The target is a restriction endonuclease from Chitinophagaceae, and the sequence shown may be just one domain of it.

Target sequence: MIPLYELRIGNWIMNNNSGAYYQIKKGIDIDHHSNSFLPVPITPEVLGKYGFSFHDYFKVWQKNKTIPGTGPDMELDRDFWVLNFSHQRIGVELKSLHQLQNLYFLLKGKELEMTK

Starting binder, a 64-residue minibinder: SEERRRLRKLAIFLKFEDLARDIYYKVFDEEKKKNGEVNPKFMRKVRKPLRIILKIIWKILFGS

Modelled complex:
């Protein structure tokens, strides 16, 4: 269900057999068990857990800025399309948490972490 | 490879996009702090030159 090239250590998936969310810890888990991996869908709840909040003025989801005086790390519209700073779609739709994790790492050079 | 070269150019462009976003939101935050509210027409005037600069950078990276 999830293409193997999309999976990395640290990605969150749902195990089809157990129904539980699982964070991939070892490359062997991908090699041996990926057929049972289902994507964790992106929802407002998931976004909130990872430091996104919905901005009332702009009507977009924003990943909370890490450094005061900087802009948000990433912006998404209500259908979870990635936006440029002008709030125009750049042709990337995020459907699942592992895709968000991978994109955030590509763009910001750090892993997306759950907020406390 | 050509794919990896294009991905590096995309990463460079997205870094400039991040800079533009930082500038835009710095102005937005300062305007809100100063006036208690943000004038949408003023913010469009801030966004426009940033968008033009990014189009030029895109052309340099990916254009002929």
């Amino acid at each position: 269900m999830i293409p193997l090239y999309e999976l990395r250590i640290g990605n969150w998936i749902m195990n089809n057999n157990s129904g539980a969310y699982y964070q991939i810890k070892k490359g062997i888990d991908i090699d041996h068990h990926s057929n049972s991996f289902l994507p964790v869908p992106i929802t407002p709840e998931v976004l909130g857990k990872y430091g996104f909040s919905f901005h009332d003025y702009f009507k977009v989801w924003q990943k909370n800025k890490t450094i005061p005086g900087t802009g948000p790390d990433m912006e998404l519209d209500r259908d979870f399309w990635v936006l440029n700073f002008s709030h125009q779609r750049i042709g990337v739709e995020l459907k699942s948490l592992h895709q968000l994790q991978n994109l955030y790492f590509l763009l910001k050079g750090k892993e997306l972490e759950m907020t406390k | 490879s050509e794919e990896r070269r294009r991905l590096r150019k995309l990463a460079i462009f997205l870094k400039f996009e991040d800079l533009a976003r930082d500038i835009y939101y710095k102005v937005f935050d300062e305007e809100k702090k100063k006036n208690g509210e943000v004038n949408p027409k003023f913010m469009r005037k801030v966004r426009k030159p940033l968008r033009i600069i990014l189009k030029i950078i895109w052309k340099i990276l990916f254009g002929s």

Every structure and every effect described here is computed, with the effects judged from modelled interfaces and none of them measured at the bench.

The first round takes the starting binder as the parent sequence and makes three mutations together: D22S + Y25R + R51Y. D22 and Y25 sit on the binder's first helix, R51 on its second. In the parent, D22 rests against the target's T70 and hydrogen-bonds to the backbone of G71. Y25 does much more: its ring lies against F58, G71, P72 and E75 of the target, and it hydrogen-bonds to Q62, E75 and H87. R51 only grazes F85, S86 and Q88. I'd call D22S + Y25R + R51Y a clear loser for binding the target, by a large predicted margin. The model no longer settles on a reliable placement for the binder, so there are no new contacts to read. A likely contributor is the loss of the aromatic ring at 25, but with three mutations at once the blame can't be assigned. The parent sequence stays as it was.

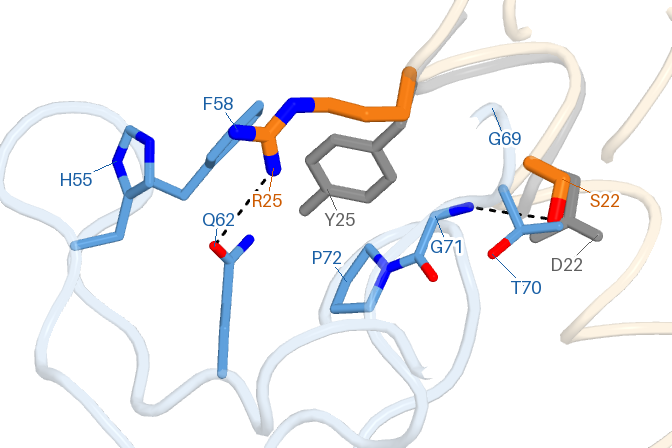
Close-up of D22S and Y25R near the target's F58, Q62, T70, G71 and P72, with the old side chains in gray, the new ones in orange and the target's residues in blue. Throughout, dashed lines are the polar contacts of just the one model drawn; a bond that most other predictions lack is treated as absent in the text.

The next round makes one mutation, Y24F, on the first helix. Y24 packs against two aromatic residues of the target, F58 and F85, and its hydroxyl has no hydrogen bond to the target in the model. Adding Y24F to the binder should make binding tighter, by the computed ranking. F24 keeps both ring contacts, and the binder's R47 picks up a hydrogen bond to the target's H87. Removing a polar group from a spot between two phenylalanines probably suits this greasy patch. Y24F is carried forward into the parent sequence.

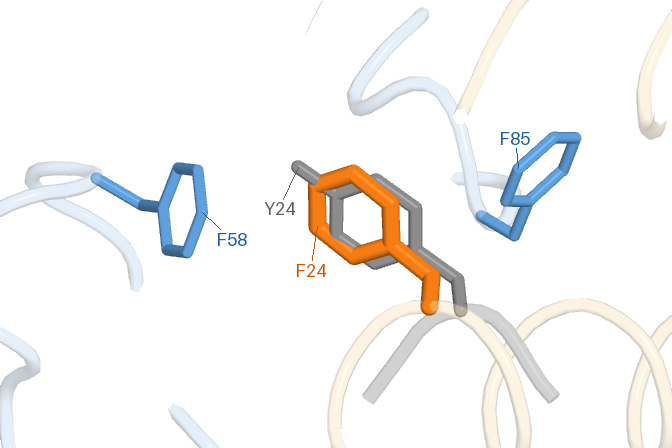
Close-up of Y24F beside the target's F58 and F85.

Now Y25 is changed alone, to glutamine: Y25Q. In the current parent, Y25 packs on the target's F58, Q62, G71, P72 and E75, and hydrogen-bonds to Q62, E75 and H87. Once Y25Q is made, the interaction with the target is undermined, according to the prediction. Q25 touches only T70 and G71, and none of the tyrosine's hydrogen bonds survive. The neighborhood shifts too: P40 now packs on the target's Y57 and R51 on S86, while R21 loses P72 and R47 trades its bond to H87 for one to the backbone of F85. Glutamine is polar but has no ring, which probably leaves F58 and P72 without a partner. The parent sequence is unchanged.

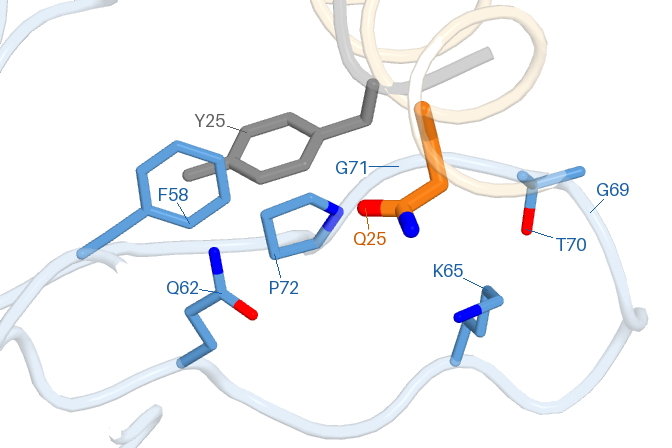
Close-up of Y25Q with the target's F58, Q62, T70, G71 and P72.

Next comes E17P, in the middle of the first helix. E17 packs on the target's N84 and F85 and hydrogen-bonds to the backbone of F85. If E17P is tested, it should come out behind the parent sequence. P17 keeps no lasting contact with the target. Proline can't replace the glutamate's polar, charged side chain, and it usually fits poorly inside a helix, so either effect may be at work. The mutation is dropped.

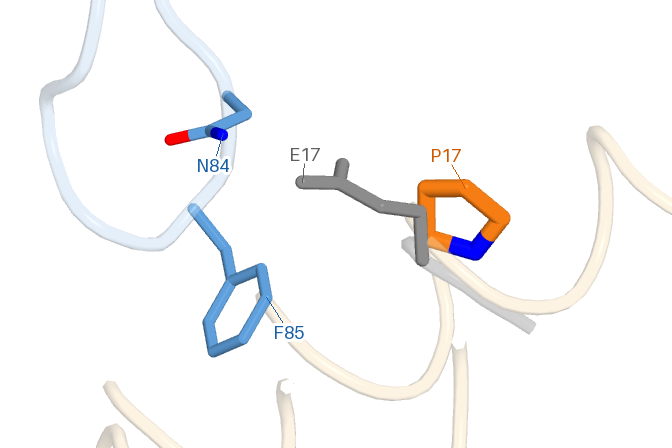
Close-up of E17P next to the target's N84 and F85.

F28L follows, one helical turn beyond F24. F28 lays its ring against the target's H55, Y57 and F58. Carrying F28L, the binder is predicted to bind about like the parent sequence. That is a little surprising, since L28 only brushes F58. Other contacts appear, however: L14 packs on L107, D22 forms a salt bridge with K65, and M43 packs on Y57, while D22 gives up T70 and Y25 gives up Q62. These gains may offset what the smaller leucine loses. With no predicted advantage, F28 stays.

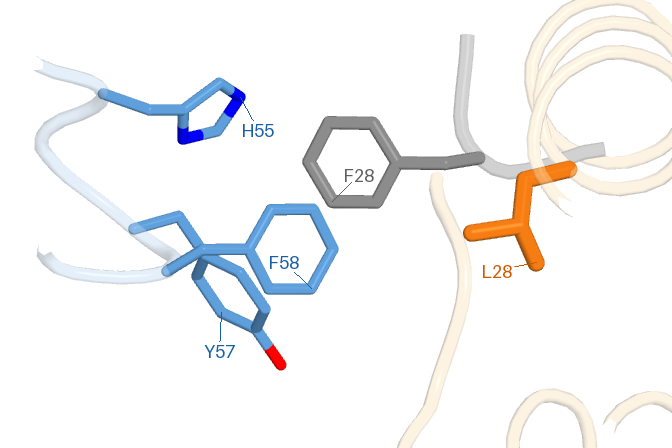
Close-up of F28L near the target's H55, Y57 and F58.

The next mutation, V38M, is in the loop between the two helices, where V38 packs on the target's Y57. The grip of the V38M variant on the target neither tightens nor loosens to any real degree in the prediction. M38 still packs on Y57, so one greasy side chain seems to serve about as well as the other. V38 is kept.

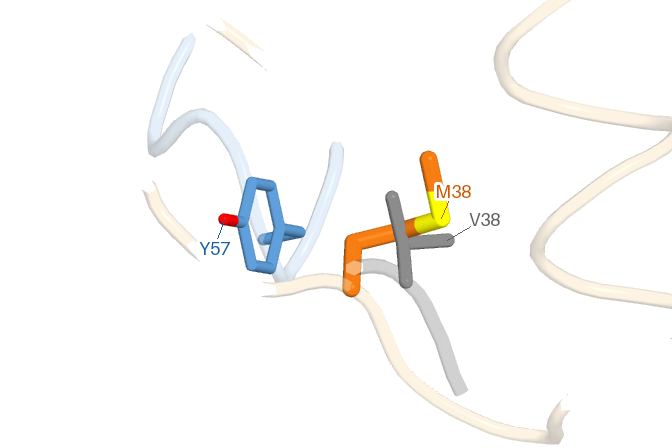
Close-up of V38M against the target's Y57.

D18E lengthens an acidic side chain on the first helix. D18 forms a salt bridge with the target's K108. I'd call D18E a loser for binding the target, at least as predicted. E18 still makes the same salt bridge, so the contacts don't explain the drop. The parent sequence keeps D18.

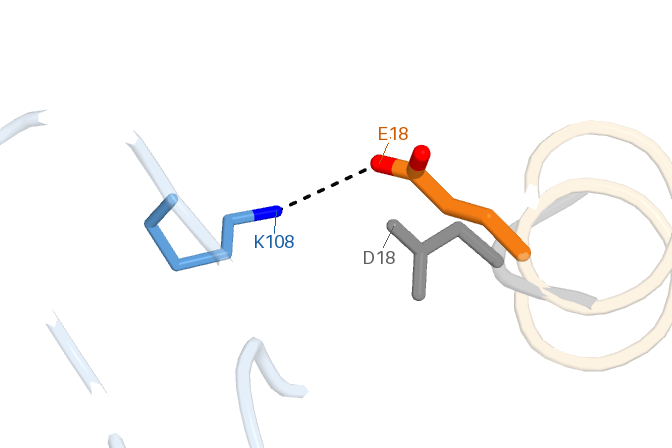
Close-up of D18E facing the target's K108.

K41E swaps a positive charge for a negative one near the start of the second helix. K41 has no steady contact with the target. Adding K41E to the binder should make binding tighter, the model suggests. E41 doesn't touch the target either, so nothing in the contacts accounts for the gain. K41E joins the parent sequence all the same.

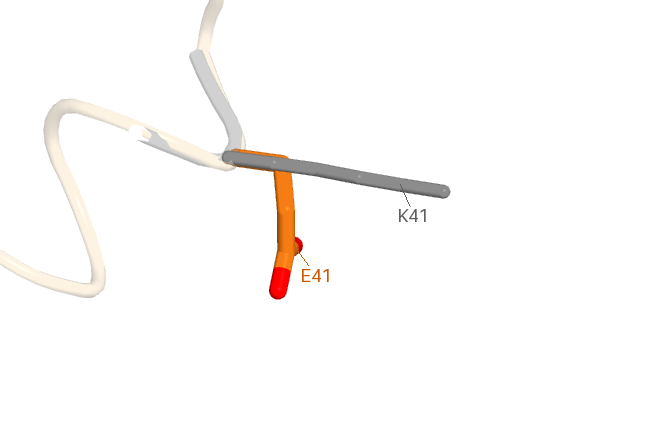
Close-up of K41E, with no target residue near enough to be drawn.

Position 25 comes up again, this time with Y25D. Y25 still packs on the target's F58, Q62, G71, P72 and E75 and hydrogen-bonds to Q62, E75 and H87. Once Y25D is made, the interaction with the target is badly undermined in the prediction, and the model finds no dependable pose. Aspartate is small and negatively charged, so it can't stand in for the ring, and the target's E75 nearby carries the same charge. The parent sequence keeps its tyrosine.

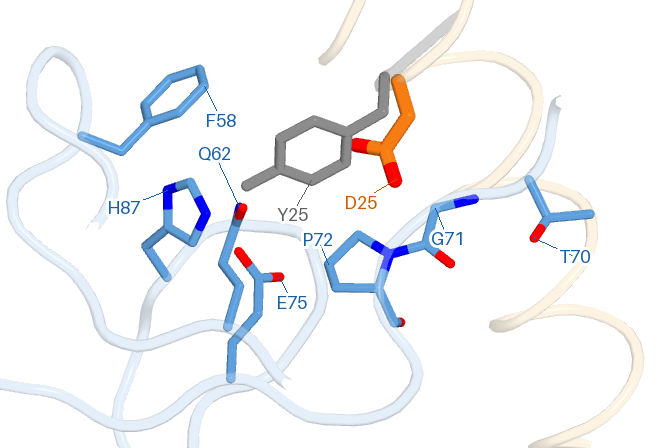
Close-up of Y25D, laid onto the parent's pose, with the target's F58, Q62, G71, P72, E75 and H87.

F24P tests the phenylalanine brought in earlier, which packs on the target's F58 and F85. If F24P is tested, it should come out far behind the parent sequence. Once more there is no trustworthy placement to describe. Proline has no aromatic ring and tends to disturb a helix, and both are plausible reasons. F24 stays.

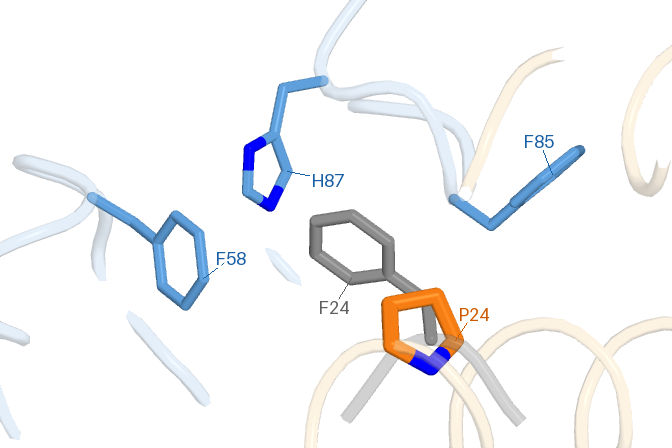
Close-up of F24P by the target's F58 and F85.

The next round combines three mutations, F28Y + V38P + M43L. F28 packs on the target's H55, Y57 and F58. V38 packs on Y57 and also makes a hydrogen bond to it through its own backbone. M43, on the second helix, has no steady contact. Carrying F28Y + V38P + M43L, the binder is predicted to bind better than the parent sequence. Y28 keeps all three of the old ring contacts, P38 keeps the backbone hydrogen bond but not the packing, and L43 now packs on Y57 and F58. E37 also reaches Y57, while D22 loses T70 and Y25 loses Q62. The added greasy contact from L43 may help, but no variant separates the three, so the credit is shared. All three are carried forward.

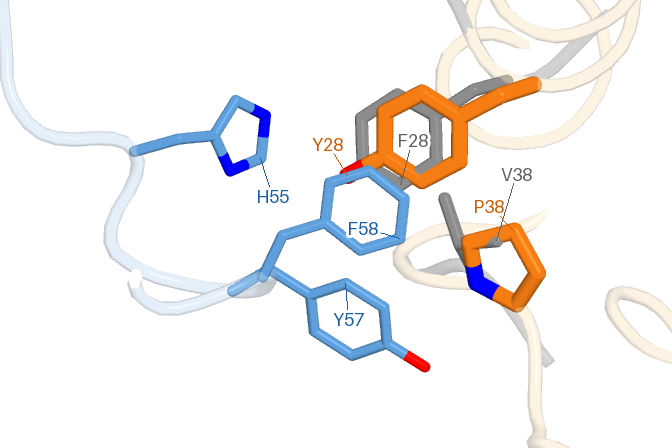
Close-up of F28Y and V38P around the target's H55, Y57 and F58.

R51E reverses the charge at a second-helix position where R51 packs on the target's F85 and hydrogen-bonds to S86. The grip of the R51E variant on the target is expected to hold about level with the parent's. E51 packs on F85 and bonds to S86 just as the arginine does, which fits a site that needs reach and polarity more than a particular charge. R51 remains.

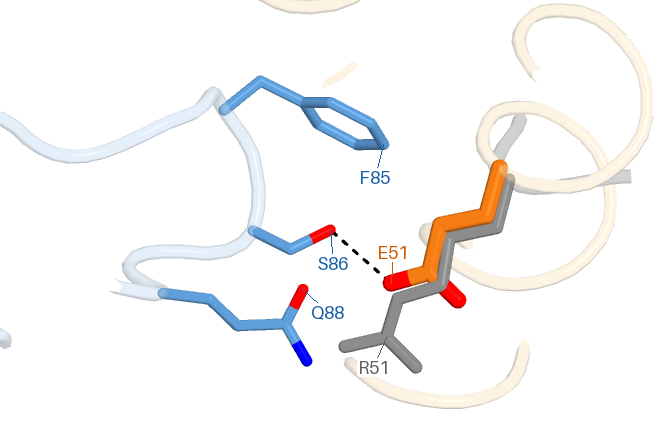
Close-up of R51E near the target's F85, S86 and Q88.

F24V returns to the first helix, where F24 packs on the target's F58 and F85. I'd call F24V a loser for binding the target, on the computed evidence. V24 holds on to F85 but loses F58. Around it, D22 regains T70 and Y25 regains Q62, while Y28 drops H55 and R51 drops F85. Valine is greasy but smaller and not aromatic, so it probably can't fill the space between both phenylalanines. F24 is retained.

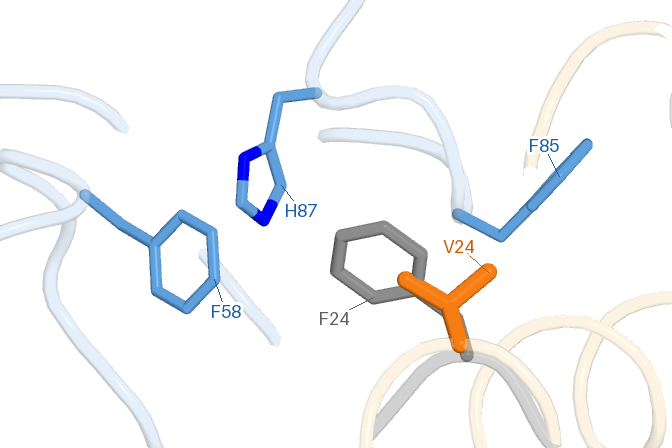
Close-up of F24V with the target's F58 and F85.

A20V adds a little bulk on the first helix, where A20 packs on the target's F85. Adding A20V to the binder should make binding no different, or nearly so, in the prediction. V20 packs on F85 as the alanine does, so the extra size seems to be tolerated without being rewarded. A20 stays in place.

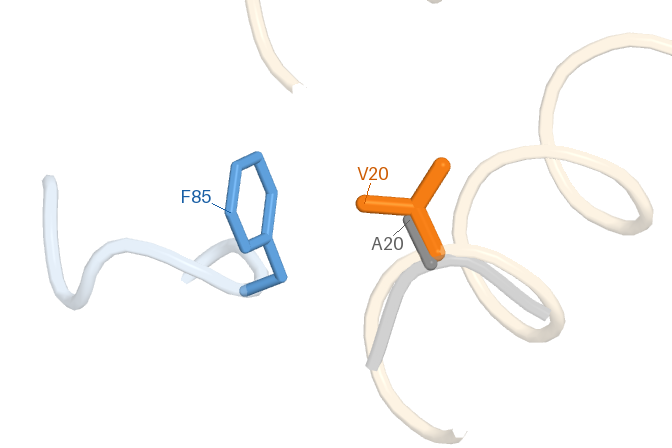
Close-up of A20V against the target's F85.

Three first-helix mutations come together next: L14G + E17R + A20R. L14 just grazes the target's L107, E17 packs on N84 and F85 and hydrogen-bonds to the backbone of F85, and A20 packs on F85. Once L14G + E17R + A20R is made, the interaction with the target is severely undermined, by prediction. G14 and R17 have no steady contact, though R20 still packs on F85. D22 gains T70 but loses its salt bridge with K65, L43 loses F58 and L54 loses F85. Losing the glutamate's contacts probably matters, but the round can't say how much each mutation costs. The parent sequence is unchanged.

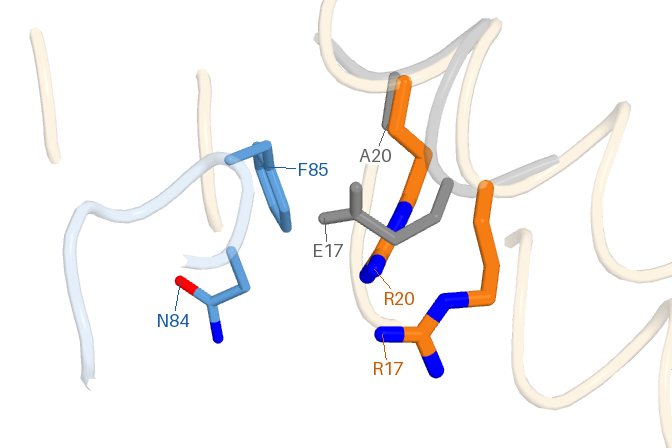
Close-up of E17R and A20R beside the target's N84 and F85.

N39D puts a negative charge in the loop, where N39 lightly touches the target's Y57. If N39D is tested, it should come out roughly level with the parent sequence. D39 makes the same light touch, and a residue so little involved probably has little to lose. N39 is kept.

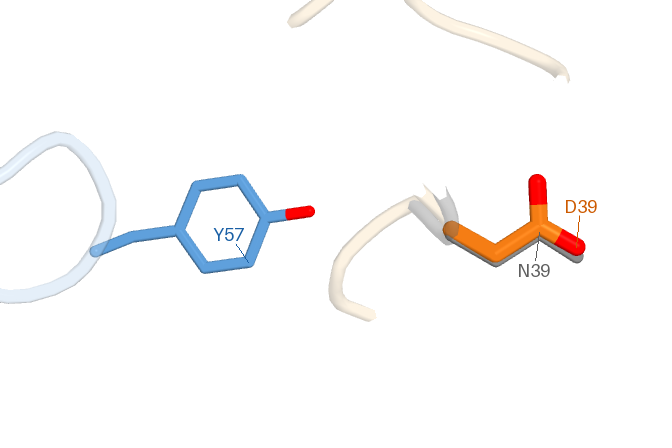
Close-up of N39D near the target's Y57.

E37Q removes a charge from the same loop, where E37 packs on the target's Y57. Carrying E37Q, the binder is predicted to bind much like the parent sequence. Q37 still packs on Y57, although L43 loses its contact with F58. The charge itself seems to matter little here, as the two side chains are close in size. E37 stays.

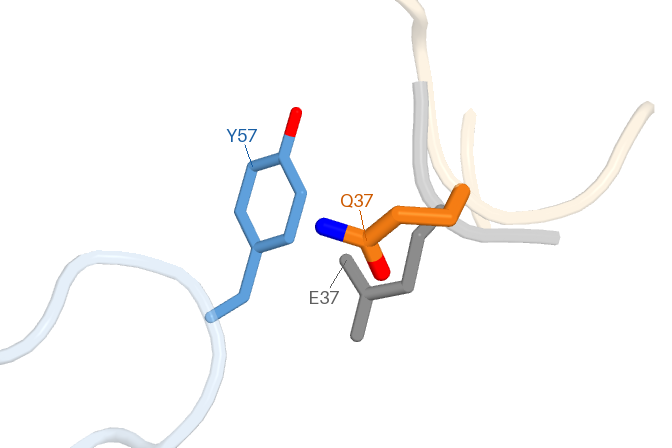
Close-up of E37Q by the target's Y57.

The best design is therefore the starting binder with Y24F + K41E + F28Y + V38P + M43L, and it is predicted to bind far better than the start.

Best binder sequence: SEERRRLRKLAIFLKFEDLARDIFYKVYDEEKKKNGEPNPEFLRKVRKPLRIILKIIWKILFGS

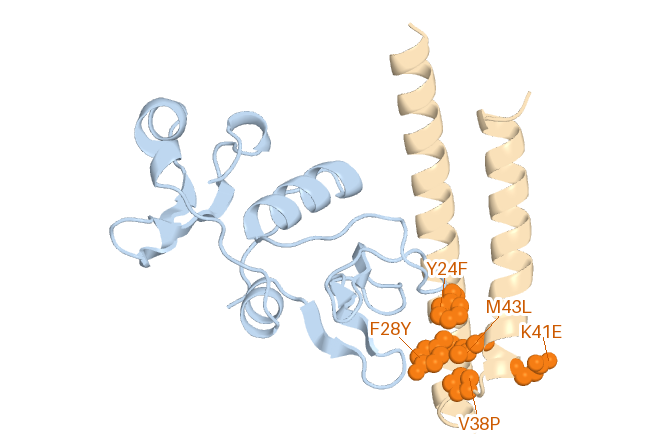
The whole modelled complex, with the target in pale blue, the binder in pale orange and the side chains that differ from the start shown as orange spheres.

What the predictions favor for this target is a first helix that sets aromatic side chains against its exposed rings. Position 25 matters most clearly: tyrosine both packs and hydrogen-bonds there, and glutamine and aspartate each fare worse alone. Position 24 wants phenylalanine, which reaches the target's F58 and F85 together; avoid valine and, above all, proline. Position 28 is more forgiving, since leucine comes out about level and tyrosine appears only in a successful combination.

The polar contacts deserve the same care. Glutamate at 17 is favored over proline, and arginine there also loses the contacts, though in a mixed round. Aspartate at 18 is favored over glutamate for reasons the contacts don't show, as is glutamate over lysine at 41. R21 bridges to the target's E75 and R47 bonds to H87, but neither has been varied, so their worth is untested.

Around the target's Y57, P38 and L43 belong to a combination that helps, with their separate shares unknown. Positions 20, 37, 39 and 51 tolerate the single swaps tried, which makes them poor places to look for large gains with similar changes.